# Designing a minibinder for a polymerase beta nucleotidyltransferase domain

The target is a polymerase beta nucleotidyltransferase domain-containing protein from unclassified Spirochaetota.

Target sequence: MRNKQFIKDIKHELEEEFGDLIYRVTLFGSRVARSAHNDSDYDVLIVLRKIIGWRAKDKIFDAIALLNIKYDCIIDAHIVAEPELLMLKGKQPYIQAALKTGVTA

Starting binder: MDEEEFEEVLEELFKLLKKKAKDVGEKIIFKILEKVGDLVDKLFKEQVPKIKEKGSKGEILYAYSRFRRIFHDFEDDILDFREKYKKKKKKKQ

Every structure and change in binding here is computed, not measured.

## 1. Is S65I predicted to make this a better binder?

No, a far worse one. Binder S65, on helix 3, rests against target A65. With isoleucine the complex has no reliable pose, so contacts cannot explain the loss in this background. The starting design remains the parent sequence.

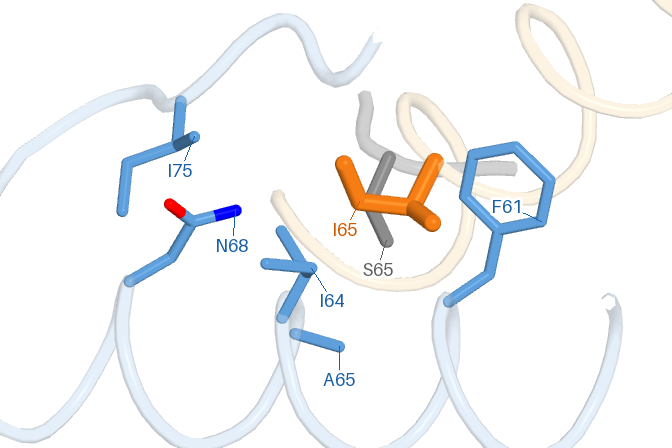
S65I near target F61, I64 and A65, with the old side chain gray, the new one orange and target residues blue. Only one of the repeated predictions is pictured each time, with dashes for its possible hydrogen bonds; the description keeps to bonds found in a majority of the models.

## 2. Will L33D/F44E/E83V let the binder engage the target more strongly?

No, far less strongly in the prediction, which finds no dependable pose. Binder L33 grazes target Q92, F44 covers target I74, and E83 hydrogen-bonds to target L88's backbone. Charging two nonpolar positions and removing that bond could each contribute.

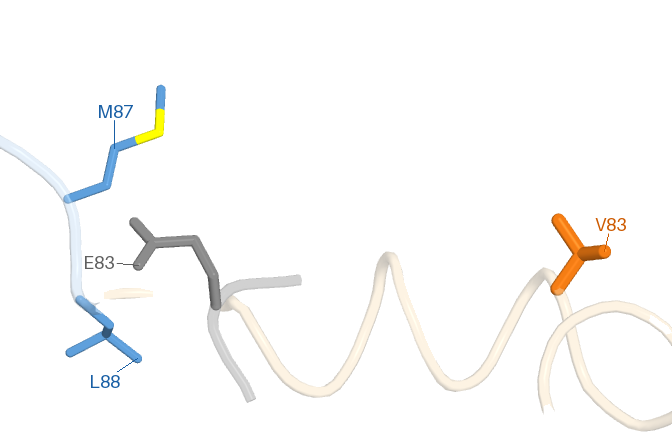
E83V, overlaid on the parent's pose, near target M87 and L88.

## 3. Is the D73R variant expected to bind better or worse than the parent sequence?

Better; predicted binding improves. Binder D73 sits close to target D58, acid against acid. Arginine removes that repulsion and lies against target W54, which probably explains the gain. D73R joins the parent sequence.

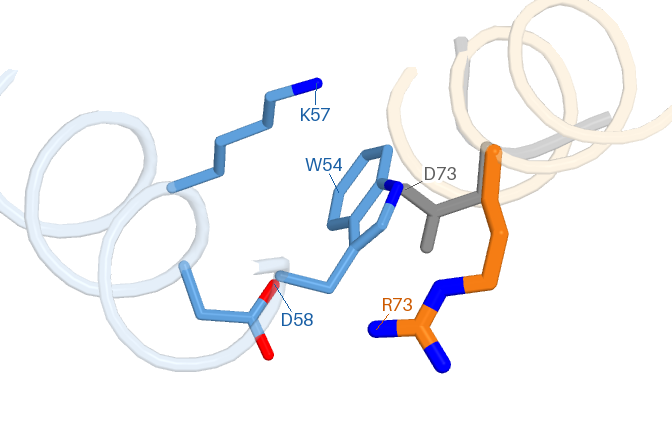
D73R near target W54, K57 and D58.

## 4. In which direction does E83D push predicted binding?

Nowhere; it stays about level. The shorter acid keeps the contact with target M87 and the hydrogen bond to target L88's backbone, and also touches L88. Either length seems to serve, and E83 stays.

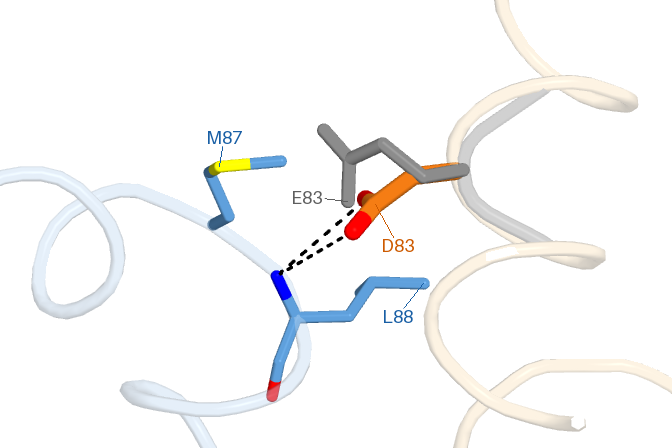
E83D beside target M87 and L88.

## 5. Does D76R/L79V/D80Y increase predicted binding, decrease it or leave it unchanged?

It decreases sharply, and the pose becomes uncertain. Binder D76 forms salt bridges with target K57 and K89, while D80 pairs with K89 and L79 leans on it. Removing both acids and placing arginine among lysines is a plausible cause, though the smaller valine may contribute.

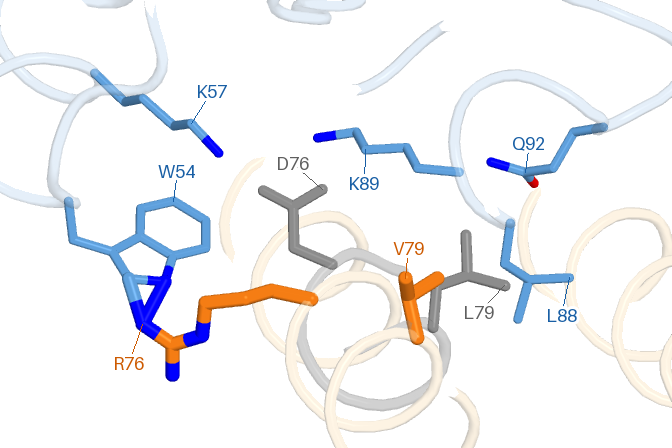
D76R and L79V near target W54, K57, K89 and Q92.

## 6. Does K57M/L61Y/R68Q make a better binder?

Yes, the prediction says it does. Where binder L61 touches only target I74, tyrosine spreads across target N68, I69, D72, C73 and I74, hydrogen-bonding to D72 and to the backbone of D72 and C73. Binder M57 gives up a salt bridge to target D72, and Q68 trades salt bridges to target D41 and D76 for a hydrogen bond to the latter.

The tyrosine looks the likeliest contributor, but the pose shifts and no mutation is isolated. All three enter the parent sequence.

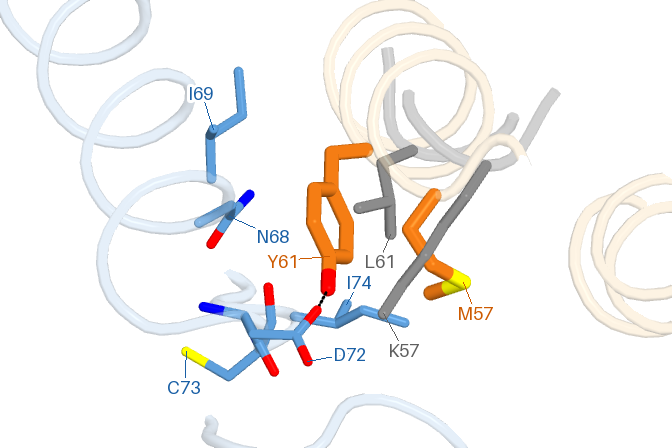
L61Y and K57M beside target N68, I69, D72, C73 and I74.

## 7. Will K45M let the binder engage the target more strongly?

No, about as strongly in the model. Both side chains rest on target D39 from helix 2, suggesting that the charge matters little here. The parent sequence keeps K45.

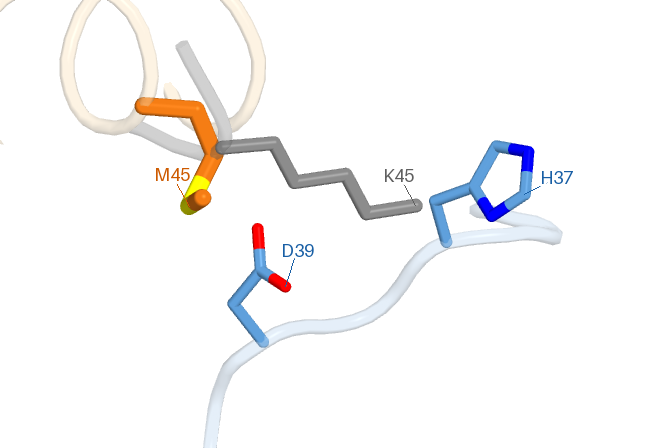
K45M near target H37 and D39.

## 8. Would the F44S variant bind better or worse than the parent sequence?

Worse; predicted binding drops. Binder F44 covers target I74, while serine makes no lasting contact. Hydrogen bonds from binder Y61 to target D72's backbone and from binder Q68 to target D76 also disappear. The ring probably supplies nonpolar packing that steadies this region.

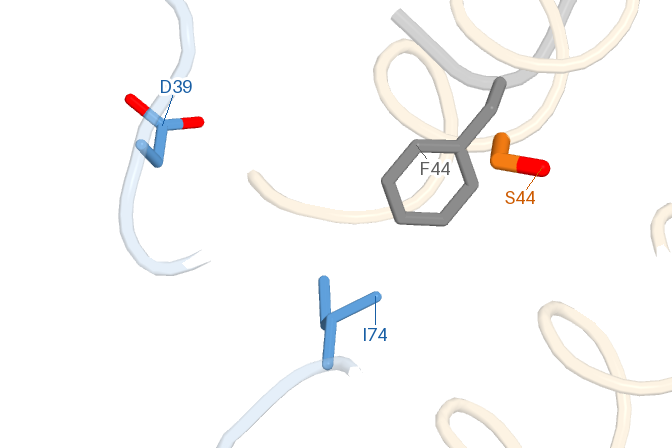
F44S near target D39 and I74.

## 9. Which way does F30Y move predicted binding?

Neither way to speak of. Both rings lie on target K91, Q92 and P93. Tyrosine adds a hydrogen bond to target L88's backbone, perhaps only repaying the cost of taking its hydroxyl out of water. F30 stays.

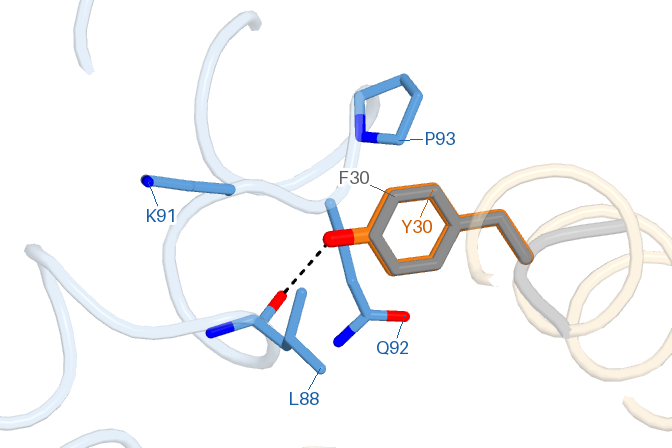
F30Y beside target L88, K91, Q92 and P93.

## 10. Is predicted binding increased, decreased or unchanged by R69K?

Essentially unchanged. Lysine preserves the contact with target F61 and the salt bridge to target D62, and also reaches target D58. Hydrogen bonds come and go elsewhere. Either long, basic residue appears suitable, and the parent sequence stands.

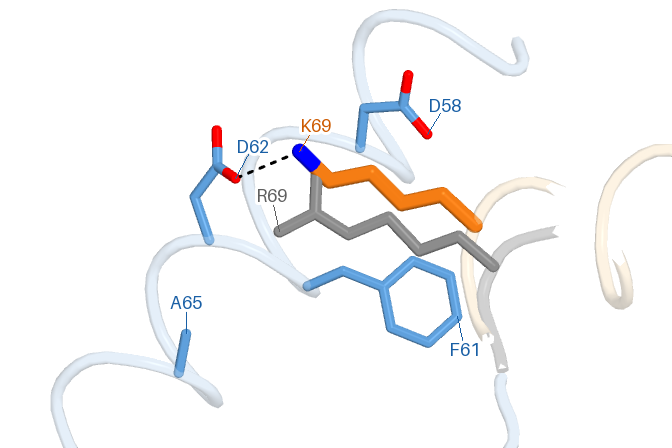
R69K among target D58, F61, D62 and A65.

## 11. Does R73K make this a better binder?

No, it is predicted to be no different. Lysine lies on target W54 as arginine does, so a long, positive side chain seems sufficient. R73 stays.

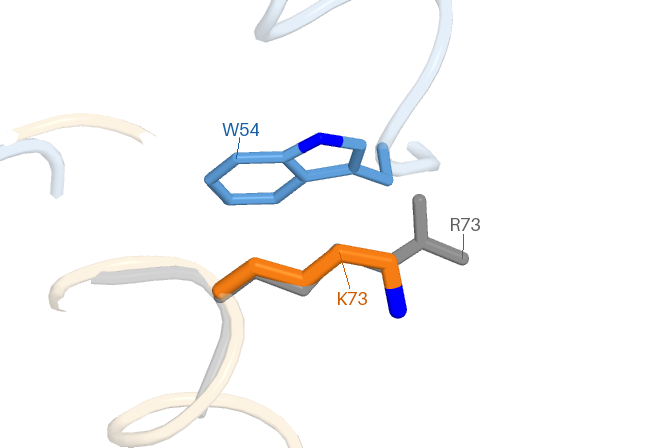
R73K beside target W54.

## 12. Will E26K/F44W/R73T strengthen engagement with the target?

No, predicted binding is far weaker, with no trustworthy pose. The mutations reverse a charge beside target L88, enlarge the ring on target I74, and shorten the side chain on target W54. Their effects cannot be separated.

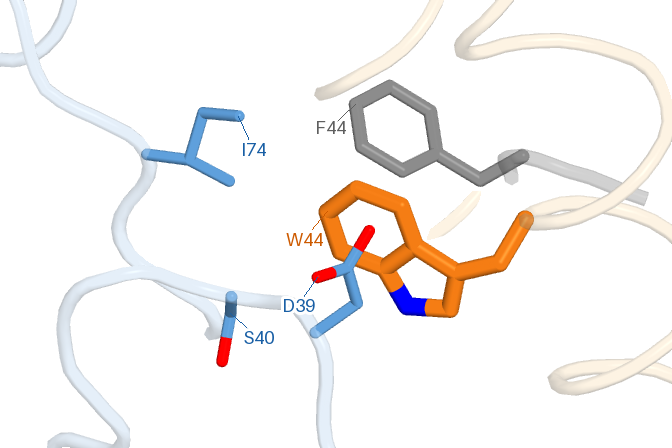
F44W, overlaid on the parent's pose, near target D39, S40 and I74.

## 13. Should the E34L/Y62V/R69K variant bind better or worse than the parent sequence?

Far worse, by prediction. Valine loses binder Y62's hold on target A65 and I69, and leucine loses E34's faint contact with target P93. The pose shifts, taking binder E26 off target L88 and F30 off target K91 and P93. K69 keeps its salt bridge to target D62 and is tolerated alone, so suspicion falls on the other two, especially Y62V.

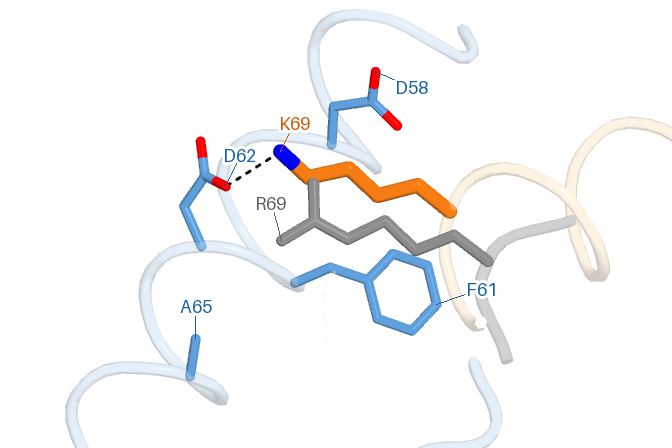
R69K near target D58, F61, D62 and A65.

## 14. In which direction does Y64L/D76E/E83Q push predicted binding?

Steeply downward, leaving no credible pose. In the parent sequence, Y64 touches target S40 and I74, D76 bonds to target W54, K57 and K89, and E83 bonds to target L88's backbone. Each swap looks mild, but together they remove a ring, lengthen one acid and neutralize another. Which matters most is unresolved.

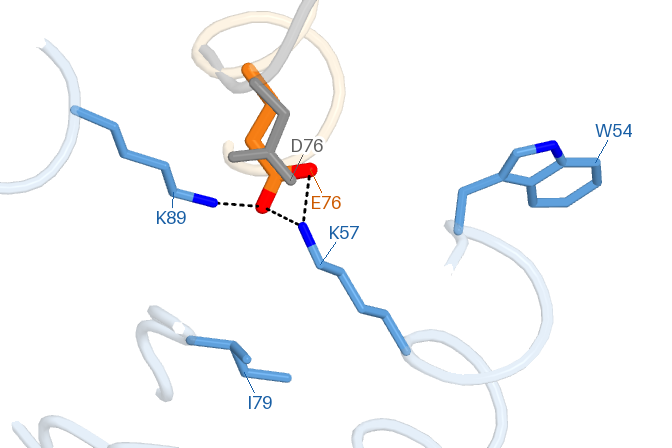
D76E near target W54, K57, I79 and K89.

## 15. Does Y61F/R69Y/K86M raise, lower or preserve predicted binding?

It lowers it greatly. Binder F61 keeps the tyrosine's packing but loses its hydrogen bonds to target D72 and C73. Binder Y69 touches target W54, D58 and F61 but forfeits the salt bridge to D62, and M86 lets go of target L88. Packing apparently cannot replace the lost polar interactions, though no single mutation can be blamed.

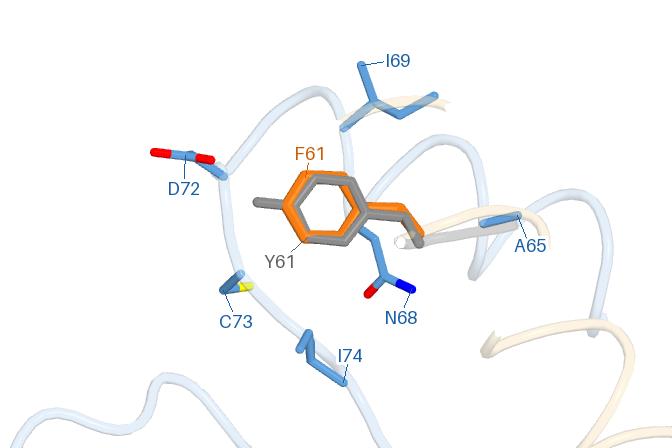
Y61F beside target N68, I69, D72, C73 and I74.

## 16. Does H72S make a better binder?

No, much the same in the prediction. Serine still touches target W54 and F61, but loses histidine's contact with target H78 and its hydrogen bonds to target D76 and the A77 backbone. A new salt bridge from binder R73 to target D58 may compensate. H72 is retained.

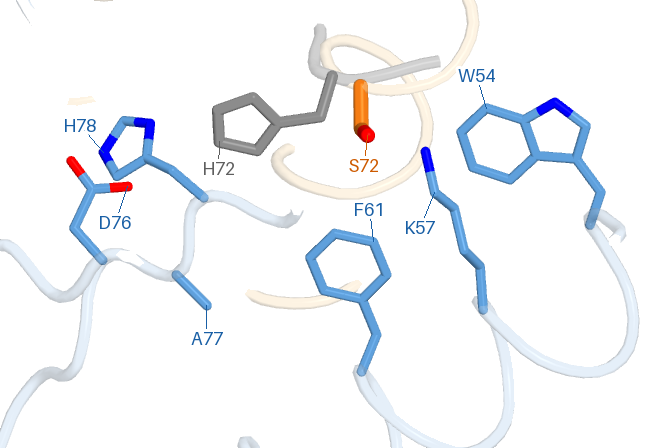
H72S among target W54, F61, D76, A77 and H78.

## 17. Will E26S/S65T/L79I let the binder engage more strongly?

No, less strongly, as modelled. Binder S26 hardly reaches target L88, T65 settles on target A65, and I79 keeps target K89 while exchanging Q92 for L88. Hydrogen bonds to target D76 and the D72 backbone vanish, but those also go in neutral candidates, so the cause is unclear.

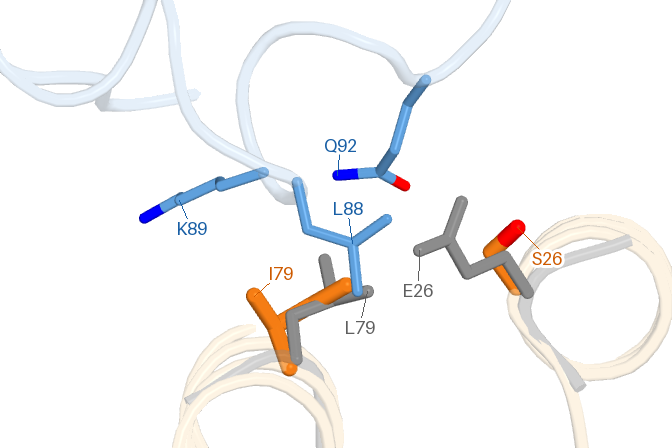
L79I and E26S near target L88, K89 and Q92.

## 18. Would the F14K/D38I/D41N variant bind better or worse than the parent sequence?

Neither; predicted binding is about the same. Binder positions 14 and 38 make no stable target contact before or after, and N41 only brushes target H37, N38 and D39. These positions seem peripheral, and the mutations are not kept.

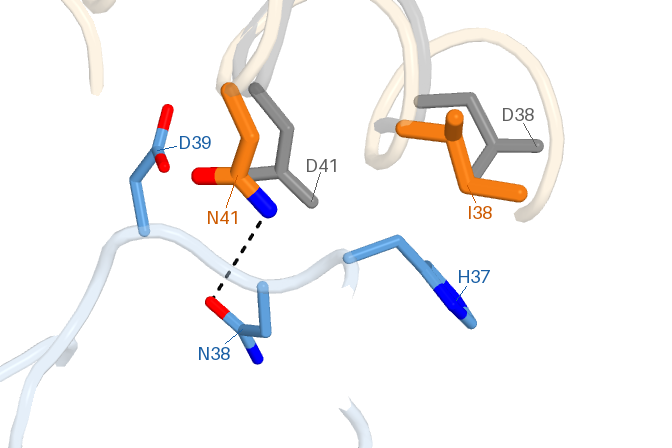
D41N and D38I near target H37, N38 and D39.

## 19. In which direction does G58K/S65I/R69K push predicted binding?

Upward. Binder K58 reaches target I69, which glycine does not. I65 nestles against target F61, I64 and A65, where serine makes only glancing contact. K69 keeps the salt bridge to target D62, and binder R73 gains one to target D58. All three mutations are kept.

R69K is neutral alone, so the new packing at 58 and 65 is the likelier source. S65I does far worse in the starting design, which suggests that its value depends on the surrounding residues and pose.

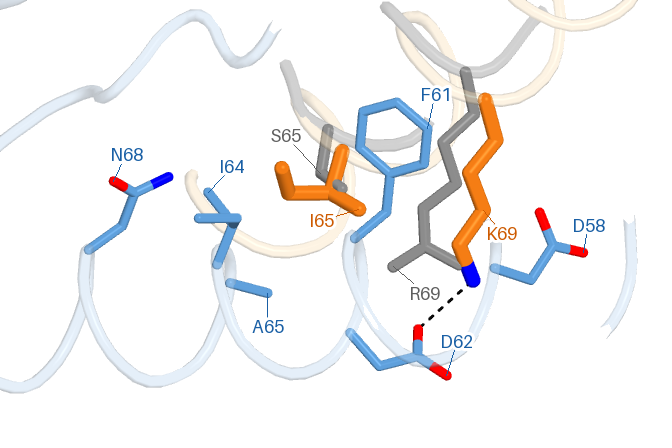
R69K and S65I near target D58, F61, D62, I64 and A65.

## What does this target want from a binder?

The best design carries K57M/G58K/L61Y/S65I/R68Q/R69K/D73R. It is predicted to bind far better than the start, with a confidently modelled interface.

Final binder: MDEEEFEEVLEELFKLLKKKAKDVGEKIIFKILEKVGDLVDKLFKEQVPKIKEKGSMKEIYYAYIRFQKIFHRFEDDILDFREKYKKKKKKKQ

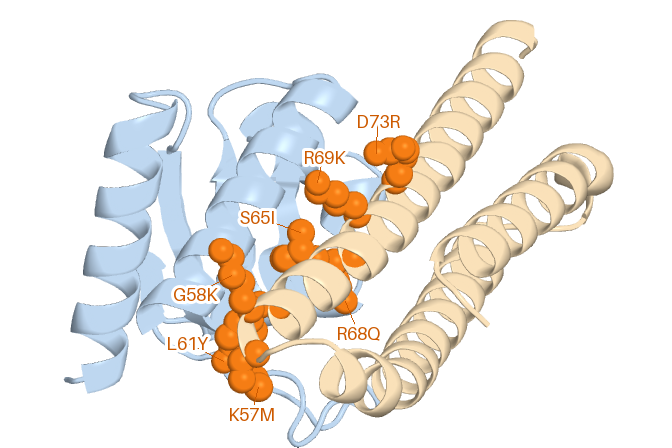
The final complex, with the target pale blue, the binder pale orange and side chains that differ from the start as orange spheres.

The predictions favor a helix 3 that covers the target's nonpolar patch from F61 to I74. That means binder Y61 for packing and hydrogen bonds, rings at 62 and 64, and, in this background, I65 with K58. From helix 2, binder F44 covers target I74, and an aromatic at 30 covers target K91 to P93.

They also favor matched charges: lysine or arginine at binder 69 and 73, facing target D58, D62 and W54, and acids at binder 76 and 80, facing the target's lysines K57 and K89. Either acid suits binder 83, beside target L88. Binder 45 and 72 tolerate the substitutions tried, as do 14, 38 and 41.

The predictions argue against an acid at binder 73 and a small polar residue at 44. Combinations that remove the rings at 62 or 64, Y61's hydroxyl, or the acids at 76 and 80 also fare badly, although those changes are never tested alone.